User: The target is an RNA polymerase sigma-70 region 2 domain-containing protein from an unclassified Mesorhizobium: MEVMLREQISIRQIAHTAADECCDVTDPRLIAALRFIARSYRAQSVEAADDLVELTLRTAIQEVDRQPQEISLFSWLSAIMARYRK

The starting antibody Fv is: VH: EVQLVQSGAEVKKPGESLKISCKGSGYTDTFYFVGWVRQMPGKGLEWMGFIFLGNSITNYAPSFQGQVTISADKSISTAYLQWSSLKASDTAMYYCARIRVTDTASYLESWGQGTLVTVSS VL: DIQMTQSPSSLSASVGDRVTITCRASQSIKSYLAWYQQKPGKAPKLLIYAASSLHSGVPSRFSGSGSGTDFTLTISSLQPEDFATYYCQQTYMFPFTFGQGTKVEIK

A model of the two together, with the target as the first chain:
């Protein structure tokens, strides 16, 4: 049971989907900050870091019902990303 | 107009602990990234690592991993740099800086005044 | 780690001179490069970010150029307050390494 996408989904496309379904991630400064953190976790390539950002946003969409109210959106998303650090 | 004010100069002996501070003003909640930079006497600038104040996510340059601790207190907009056991080779000027992050750039936009740490017998 | 090599390590120049300082990265850093000025006993100050963008309040005689691996800081007409040490820094991948510095002195 594996579904392969024929076209890569860009961070911009997934950010739009997340904004519609989850949380306001359309602020370009927020996306830049997530890419910054991801580069600290994925030093081997920029592509690997950007894949981690996409994984983070997809996870946030799936878990929106569990979004903590007491921390900022960026703090929540960076915590999700930290789960995938390795 | 982010401003960073660092704690005062320190004179210490080898083996002593030390925690220096960097207090910021003018931050927004989303972009509390603070970097630390070392400058040994007469030498150039060395990147040590960063912290996101919001949830204390940190990154260390390899040569500083395990040598220092970078931490923060979000409630007072303050970042810290800490040694559990100082060495003479830790003698240096230590700067904190606000890291500005955009979709196309990262850079040290505002710098603290520096904290001189002197470690001698 | 990405190594940053500045050239020259020092130079002597007169007021009014055109000064160029180069910075070379050991691998492509695209345009993730910043330039800083440091005077003795003072914290560094940002001059240029993203290789060529002038930071607010920095005089227009400062300019930056380059992308990939080779970068240049230019001072079109050196002023007395420009005698300082200049550093480049790559911010493409951690650790965010600096060049060794270029000291600009009075001739």
């Amino acid at each position: 049971m594996e579904v392969m996408l024929r076209e890569q989904i860009s961070i911009r496309q997934i950010a739009h989907t997340a904004a519609d379904e989850c949380c306001d991630v359309t602020d370009p400064r927020l996306i830049a900050a997530l890419r910054f953190i991801a580069r600290s976790y994925r030093a081997q390539s920029v592509e690997a870091a950007d894949d981690l950002v996409e994984l983070t946003l997809r996870t946030a969409i799936q878990e929106v019902d569990r979004q903590p109210q007491e921390i900022s959106l960026f703090s929540w998303l960076s915590a999700i990303m930290a789960r995938y650090r390795k | 107009e982010v401003q960073l004010v660092q704690s005062g100069a320190e004179v210490k002996k080898p083996g002593e602990s030390l925690k220096i501070s960097c207090k910021g003003s003018g931050y927004t909640d989303t972009f509390y990234f603070v970097g630390w930079v070392r400058q040994m006497p007469g030498k150039g600038l060395e990147w040590m690592g960063f912290i996101f104040l919001g949830n204390s996510i940190t990154n260390y340059a390899p040569s500083f991993q395990g040598q220092v601790t970078i931490s923060a207190d979000k409630s007072i907009s303050t970042a810290y740099l800490q040694w559990s056991s100082l060495k003479a080779s830790d003698t240096a000027m230590y700067y904190c800086a606000r890291i500005r992050v955009t979709d196309t750039a990262s850079y040290l936009e505002s710098w603290g005044q520096g904290t001189l740490v002197t470690v001698s017998s | 780690d990405i190594q940053m090599t500045q050239s020259p390590s020092s130079l002597s120049a007169s007021v009014g001179d055109r000064v160029t300082i180069t910075c070379r990265a050991s691998q492509s850093i695209k345009s993730y490069l910043a330039w800083y000025q440091q005077k003795p006993g003072k914290a560094p100050k940002l001059l240029i970010y993203a290789a060529s963008s002038l930071h607010s309040g920095v005089p227009s005689r400062f300019s930056g150029s380059g992308s990939g691996t080779d970068f240049t800081l230019t001072i079109s007409s050196l002023q007395p307050e420009d005698f300082a040490t200049y550093y480049c820094q790559q911010t493409y991948m951690f650790p965010f390494t600096f060049g060794q510095g270029t000291k600009v002195e009075i001739k």

How does it sit?

Advisor: Every structure and outcome here is computed, with no assay behind it. HC and LC mark the antibody's heavy and light chains, each numbered sequentially; other residues are the target's.

The Fv covers a helix running from Arg29 to Tyr41. Phe36 is surrounded by HC Phe33, Phe50, Ile99, Val101 and Ser106, and LC Phe94 and Phe96. Arg39 hydrogen-bonds to HC Ser106 and the backbone of LC Thr91 and Tyr92. On the flanks, HC Phe52 meets Phe74, and LC Met93 meets the Ala43–Gln44 loop.

User: What does HC Asn55→Phe do?

Advisor: Predicted affinity is lower, so the start remains the current lead. A hydrogen bond to Ser78 becomes simple packing, probably a poor trade beside a hydroxyl group.

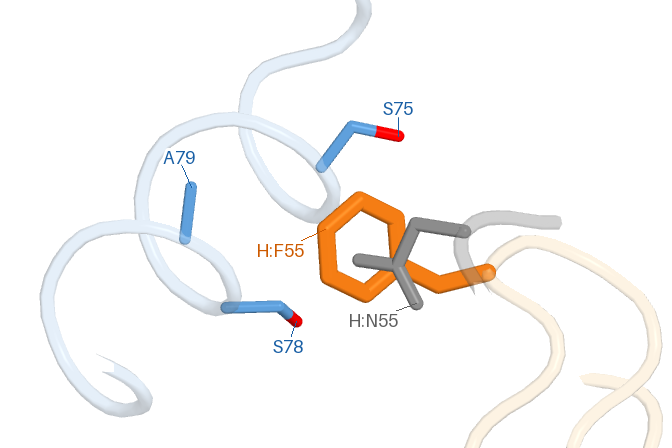
HC Asn55→Phe near Ser75, Ser78 and Ala79, with the old side chain gray, the new orange and target residues blue. Dashes in these pictures mark polar contacts in a single prediction; some don't hold up in repeat predictions, and the text doesn't count them.

User: And LC Phe94→Tyr?

Advisor: It outperforms the start in silico and becomes the current lead. The ring keeps Ser40 but leaves Phe36 and Arg39. HC Asn59 gains hydrogen bonds to Ser40 and Arg85, while Arg39 loses two and HC Ile57 leaves Ile37. These mixed changes don't clearly explain the gain.

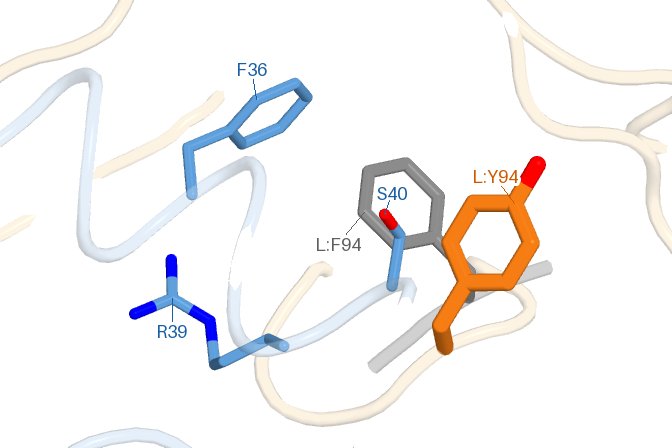
LC Phe94→Tyr with Phe36, Arg39 and Ser40.

User: What about HC Asn55→Phe on this background?

Advisor: Predicted affinity is far lower, and the swap is dropped. The Ser78 hydrogen bond gives way to packing on Phe74, and the pose shifts. Contacts form with Ile37 and Arg39, but HC Thr30, Phe31 and Phe33 lose Cys22, Cys23 and Phe74, respectively. A bulky ring seems ill suited to this polar position.

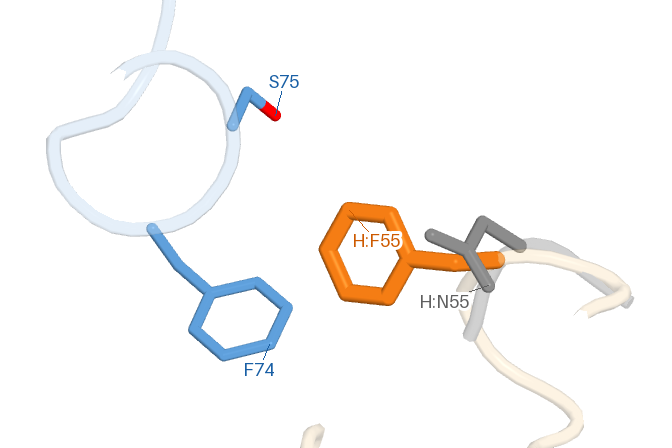
HC Asn55→Phe near Phe74 and Ser75, with the old binder laid onto the new pose.

User: How does LC Met93→Leu fare?

Advisor: Predicted affinity is higher, making this the current lead. Methionine lay against Gln44, whereas leucine reaches Ser45 and Val46. Its branched hydrocarbon plausibly suits the nonpolar valine.

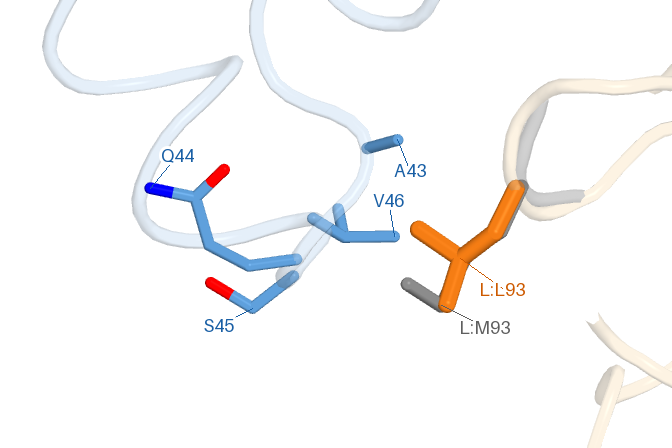
LC Met93→Leu along the loop from Ala43 to Val46.

User: Suppose HC Phe52→Leu comes with LC Tyr94→Phe?

Advisor: The pair outperforms in silico and becomes the current lead. HC Leu52 still touches Phe74, and LC Phe94 regains Phe36 and Arg39 alongside Ser40. HC Ile57 moves from Ser78 to Ile37, while HC Phe33 leaves Phe74 and HC Asn55 loses a bond to Ser75's backbone. Fuller packing on the central helix may help, but neither swap can be credited alone.

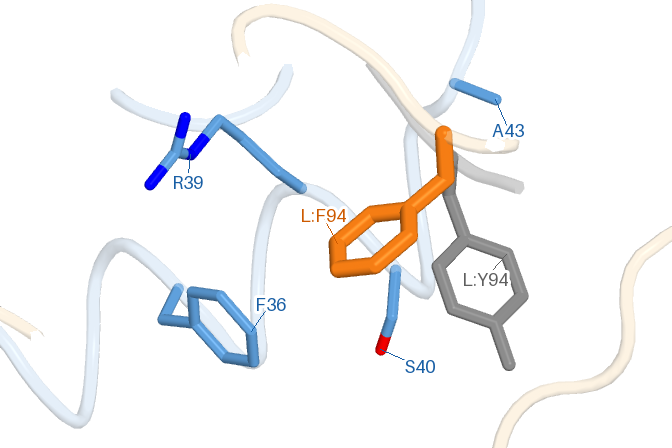
LC Tyr94→Phe with Phe36, Arg39, Ser40 and Ala43.

User: What happens with HC Phe33→Asn and LC Tyr92→Asp?

Advisor: This candidate underperforms badly in silico and is set aside. HC Phe33 covered Ala33, Phe36 and Ile37, while LC Tyr92 touched Val46 and bonded to Arg39 through its backbone. No reliable placement emerges for the variant. Small polar groups probably cover those nonpolar surfaces poorly, though either swap could be responsible.

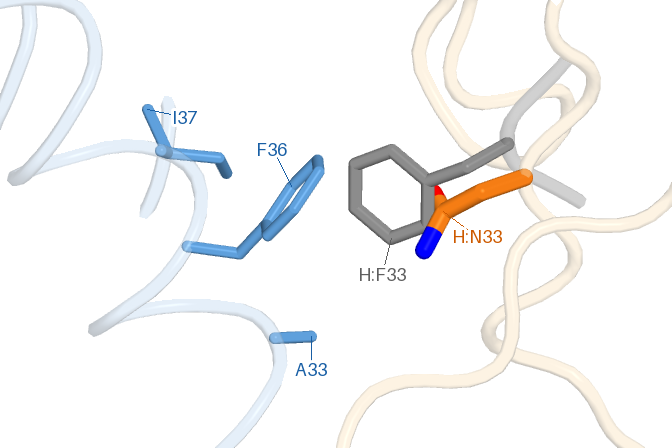
HC Phe33→Asn near the target's Ala33, Phe36 and Ile37.

User: And LC Phe94→Ser?

Advisor: Predicted affinity is much lower, so phenylalanine stays. Serine touches only Ser40, giving up Phe36 and Arg39, and HC Asp103 loses its backbone bond to Arg35. New contacts with Ser78 and Ala43 apparently cannot make up for the missing ring.

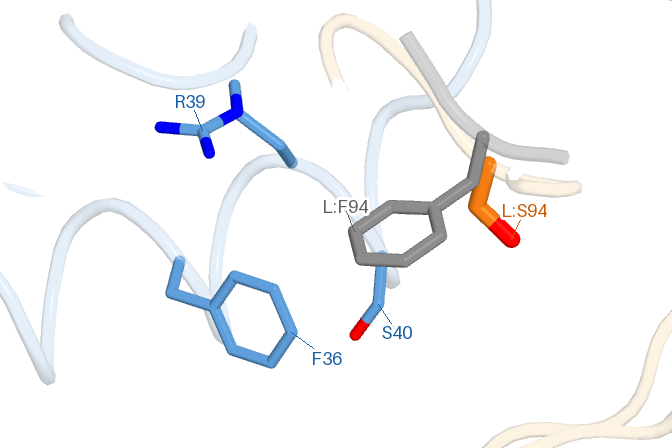
LC Phe94→Ser with Phe36, Arg39 and Ser40.

User: What about LC Phe94→Val?

Advisor: It also falls far below the current lead in predicted affinity. Valine touches Ser40 and Ala43 but misses Phe36 and Arg39, and LC Thr91 loses its Arg39 bond. Tyrosine gave up the same packing yet did well, so aromatic bulk may matter more than any particular contact.

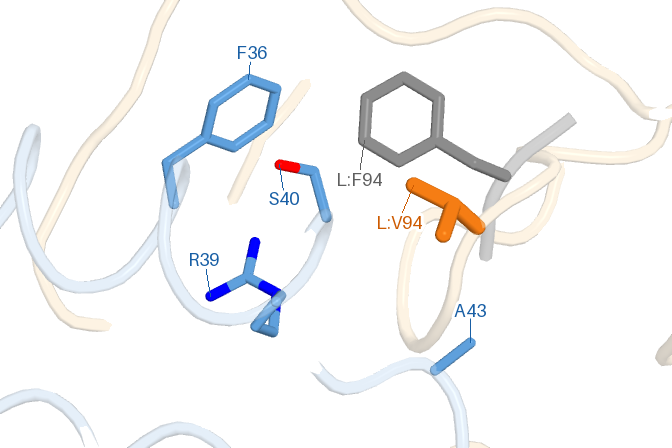
LC Phe94→Val with Phe36, Arg39, Ser40 and Ala43.

User: How do HC Val101→Pro and LC Leu93→Lys do together?

Advisor: They underperform by a wide margin in silico, and neither is kept. Proline retains Phe36 but loses Ala32, lysine trades Ser45 and Val46 for Ala43 and Gln44, and HC Asn59 loses its bond to Ser40's backbone. Thinner nonpolar packing at either site could contribute.

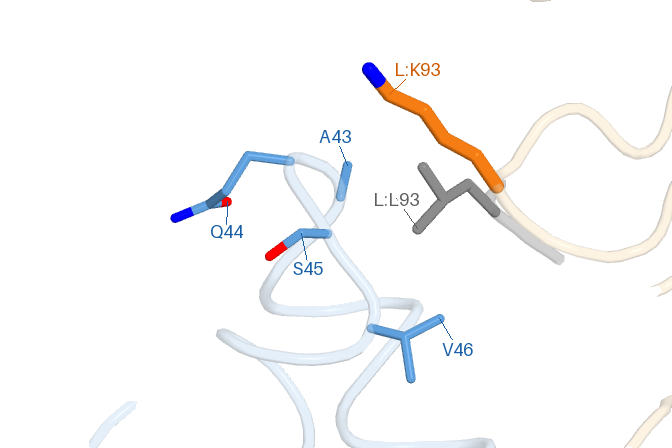
LC Leu93→Lys beside Ala43, Gln44, Ser45 and Val46.

User: And HC Asp103→Asn with LC Leu93→Tyr?

Advisor: Predicted affinity is about the same, so the current lead stands. Asparagine keeps the backbone bond to Arg35, adds another hydrogen bond to it and touches Ala32. Tyrosine keeps Val46 but loses Ser45. The extra contacts bring no evident net benefit.

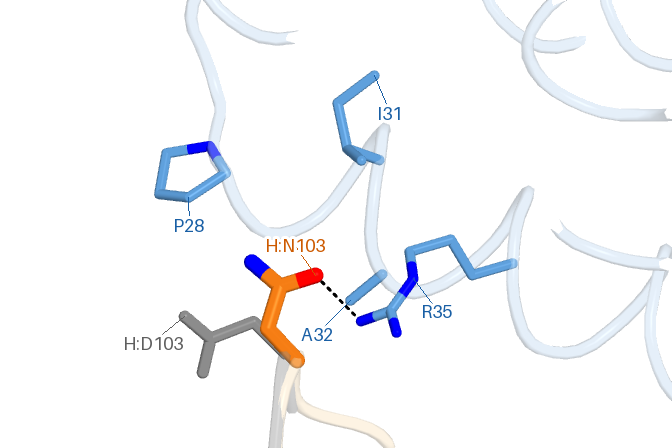
HC Asp103→Asn near Pro28, Ile31, Ala32 and Arg35.

User: What comes of HC Asn59→Thr with LC Tyr92→Phe?

Advisor: This candidate underperforms in silico and is not carried forward. Threonine still packs against and bonds to Ser40, though the bond to its backbone is gone. LC Phe92 preserves the Arg39 and Val46 contacts, and neighboring HC residues gain Tyr41 and Arg85. The altered Ser40 bond might matter, but so might the missing tyrosine hydroxyl.

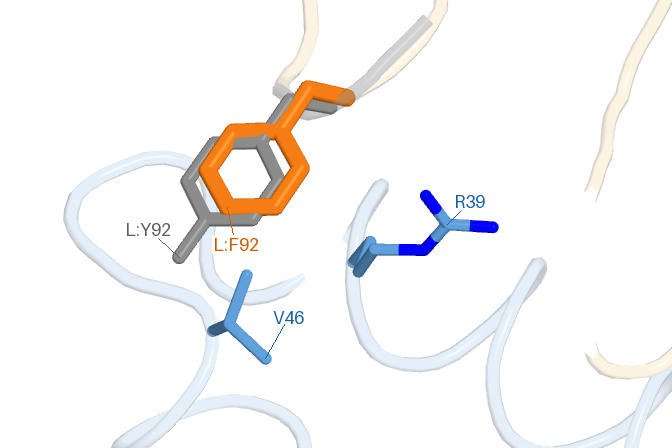
LC Tyr92→Phe with Arg39 and Val46.

User: And HC Thr30→Pro?

Advisor: Predicted affinity is essentially unchanged, and threonine stays. Both residues rest against Cys22, suggesting that this edge contact needs no hydroxyl.

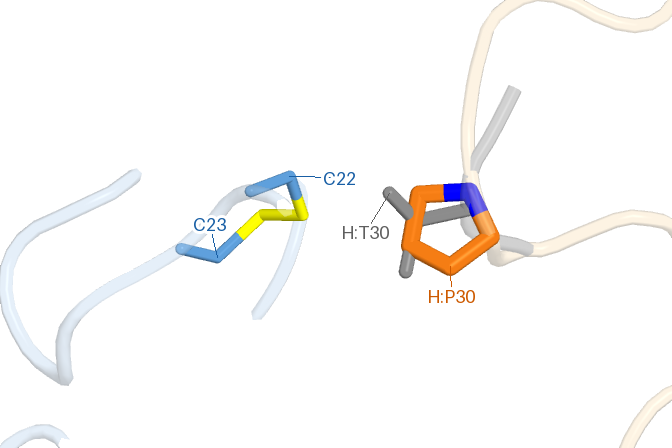
HC Thr30→Pro beside Cys22 and Cys23.

User: What about HC Leu52→Glu plus LC Thr91→Ser?

Advisor: The pair matches the current lead in silico without replacing it. Glutamate still lies against Phe74, and serine keeps the Arg39 bond, which uses the backbone. HC Asn55 gains a bond to Ser75 and HC Asp103 a salt bridge to Arg35, while HC Phe31 loses Cys23. These changes may offset one another.

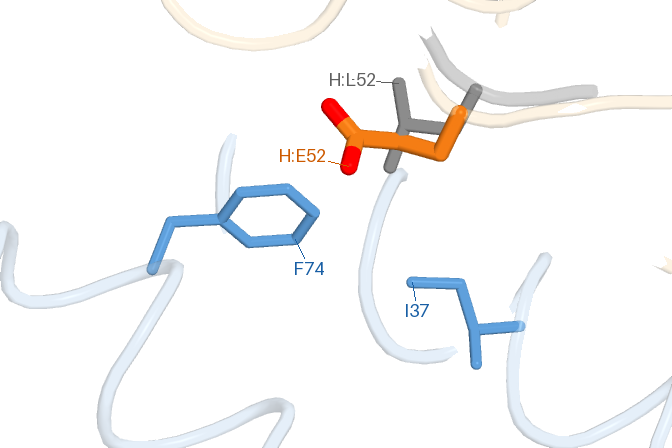
HC Leu52→Glu near Ile37 and Phe74.

User: How about HC Phe50→Lys with LC Phe94→His?

Advisor: Predicted affinity is far lower, and both swaps are discarded. The two phenylalanines pressed against Phe36 and Ser40, with LC Phe94 also against Arg39; the variant's placement is too uncertain to assign contacts. Putting a charge and a polar ring around Phe36 probably disrupts the nonpolar core, though their shares are unknown.

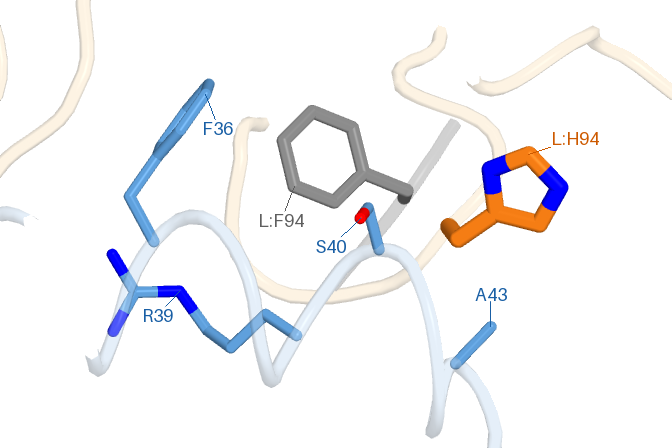
LC Phe94→His near Phe36, Arg39, Ser40 and Ala43.

User: And HC Ser106→Thr with LC Phe96→Leu?

Advisor: They perform about equally to the current lead in silico, so it stays. Threonine's hydroxyl preserves the Arg39 bond, and Phe36 packing persists. Leucine only grazes Phe36, suggesting that LC Phe96 is dispensable, at least in this pairing.

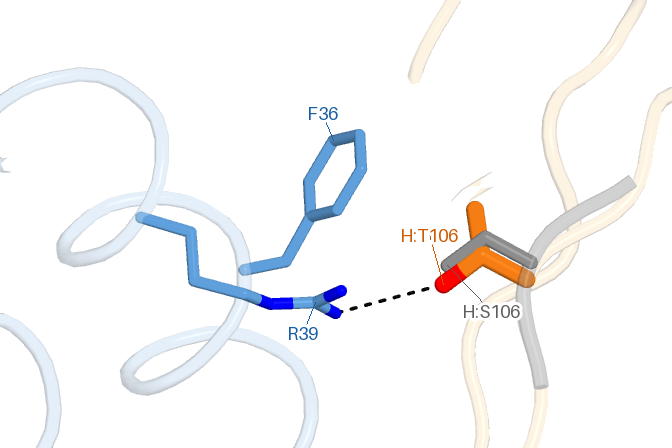
HC Ser106→Thr with Phe36 and Arg39.

User: What does LC Leu93→Tyr do alone?

Advisor: Predicted affinity is again about level, and leucine remains. Tyrosine loses Ser45 but holds Val46, while HC Thr58 gains a backbone bond to Arg85. Covering Val46 may be what counts here.

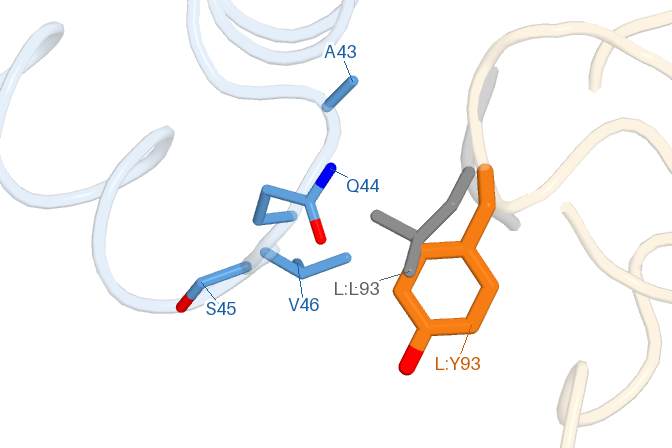
LC Leu93→Tyr along the loop from Ala43 to Val46.

User: And HC Phe31→Tyr with HC Val101→Pro?

Advisor: Predicted affinity is lower, leaving the current lead in place. Tyrosine keeps Arg29, Leu30, Ala33 and Phe74 but loses Cys23, while proline retains both Ala32 and Phe36. LC Lys30 gains a salt bridge to Glu47, yet HC Asn59 loses its bond to Ser40's backbone. Both candidates with HC Pro101 lose that bond, which casts suspicion on proline without isolating it.

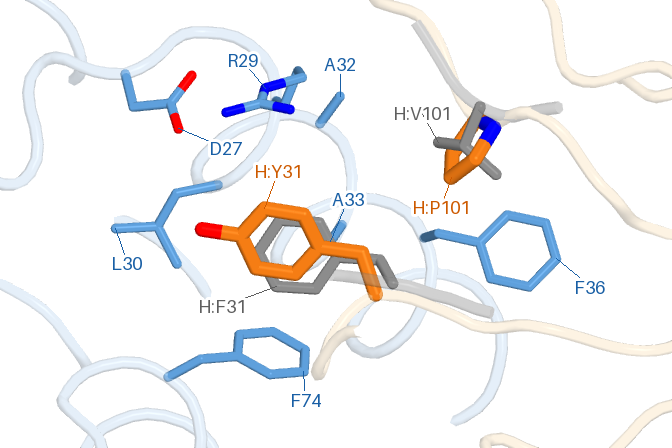
HC Phe31→Tyr and HC Val101→Pro near Arg29, Leu30, Ala32, Ala33, Phe36 and Phe74.

User: Which design comes out best overall?

Advisor: The one carrying HC Phe52→Leu and LC Met93→Leu, with LC Phe94 restored. Its predicted affinity is far higher than the start's, and its interface is modelled with confidence.

Its sequence is: VH: EVQLVQSGAEVKKPGESLKISCKGSGYTDTFYFVGWVRQMPGKGLEWMGFILLGNSITNYAPSFQGQVTISADKSISTAYLQWSSLKASDTAMYYCARIRVTDTASYLESWGQGTLVTVSS VL: DIQMTQSPSSLSASVGDRVTITCRASQSIKSYLAWYQQKPGKAPKLLIYAASSLHSGVPSRFSGSGSGTDFTLTISSLQPEDFATYYCQQTYLFPFTFGQGTKVEIK

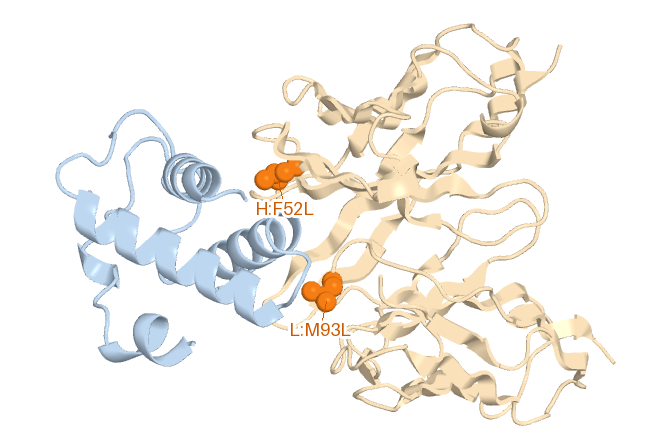
The final complex, with the target pale blue, the binder pale orange and side chains that differ from the start as orange spheres.

User: What does this target want from a binder?

Advisor: The predictions favor a nonpolar pocket around Phe36 and its helical neighbors, built from HC Phe31, Phe33, Phe50, Ile99 and Val101, with phenylalanine or tyrosine at LC 94. They favor leucine or tyrosine at LC 93 against Val46, and accommodate leucine at HC 52 against Phe74.

Around that core, they favor keeping asparagine at HC 55 and 59, a hydroxyl at HC 106 for Arg39, and backbone bonds to Arg35 and Arg39. They disfavor phenylalanine at HC 55 and small residues at LC 94. On the weaker evidence of paired swaps, they also argue against proline at HC 101 and polar or charged replacements for the core rings.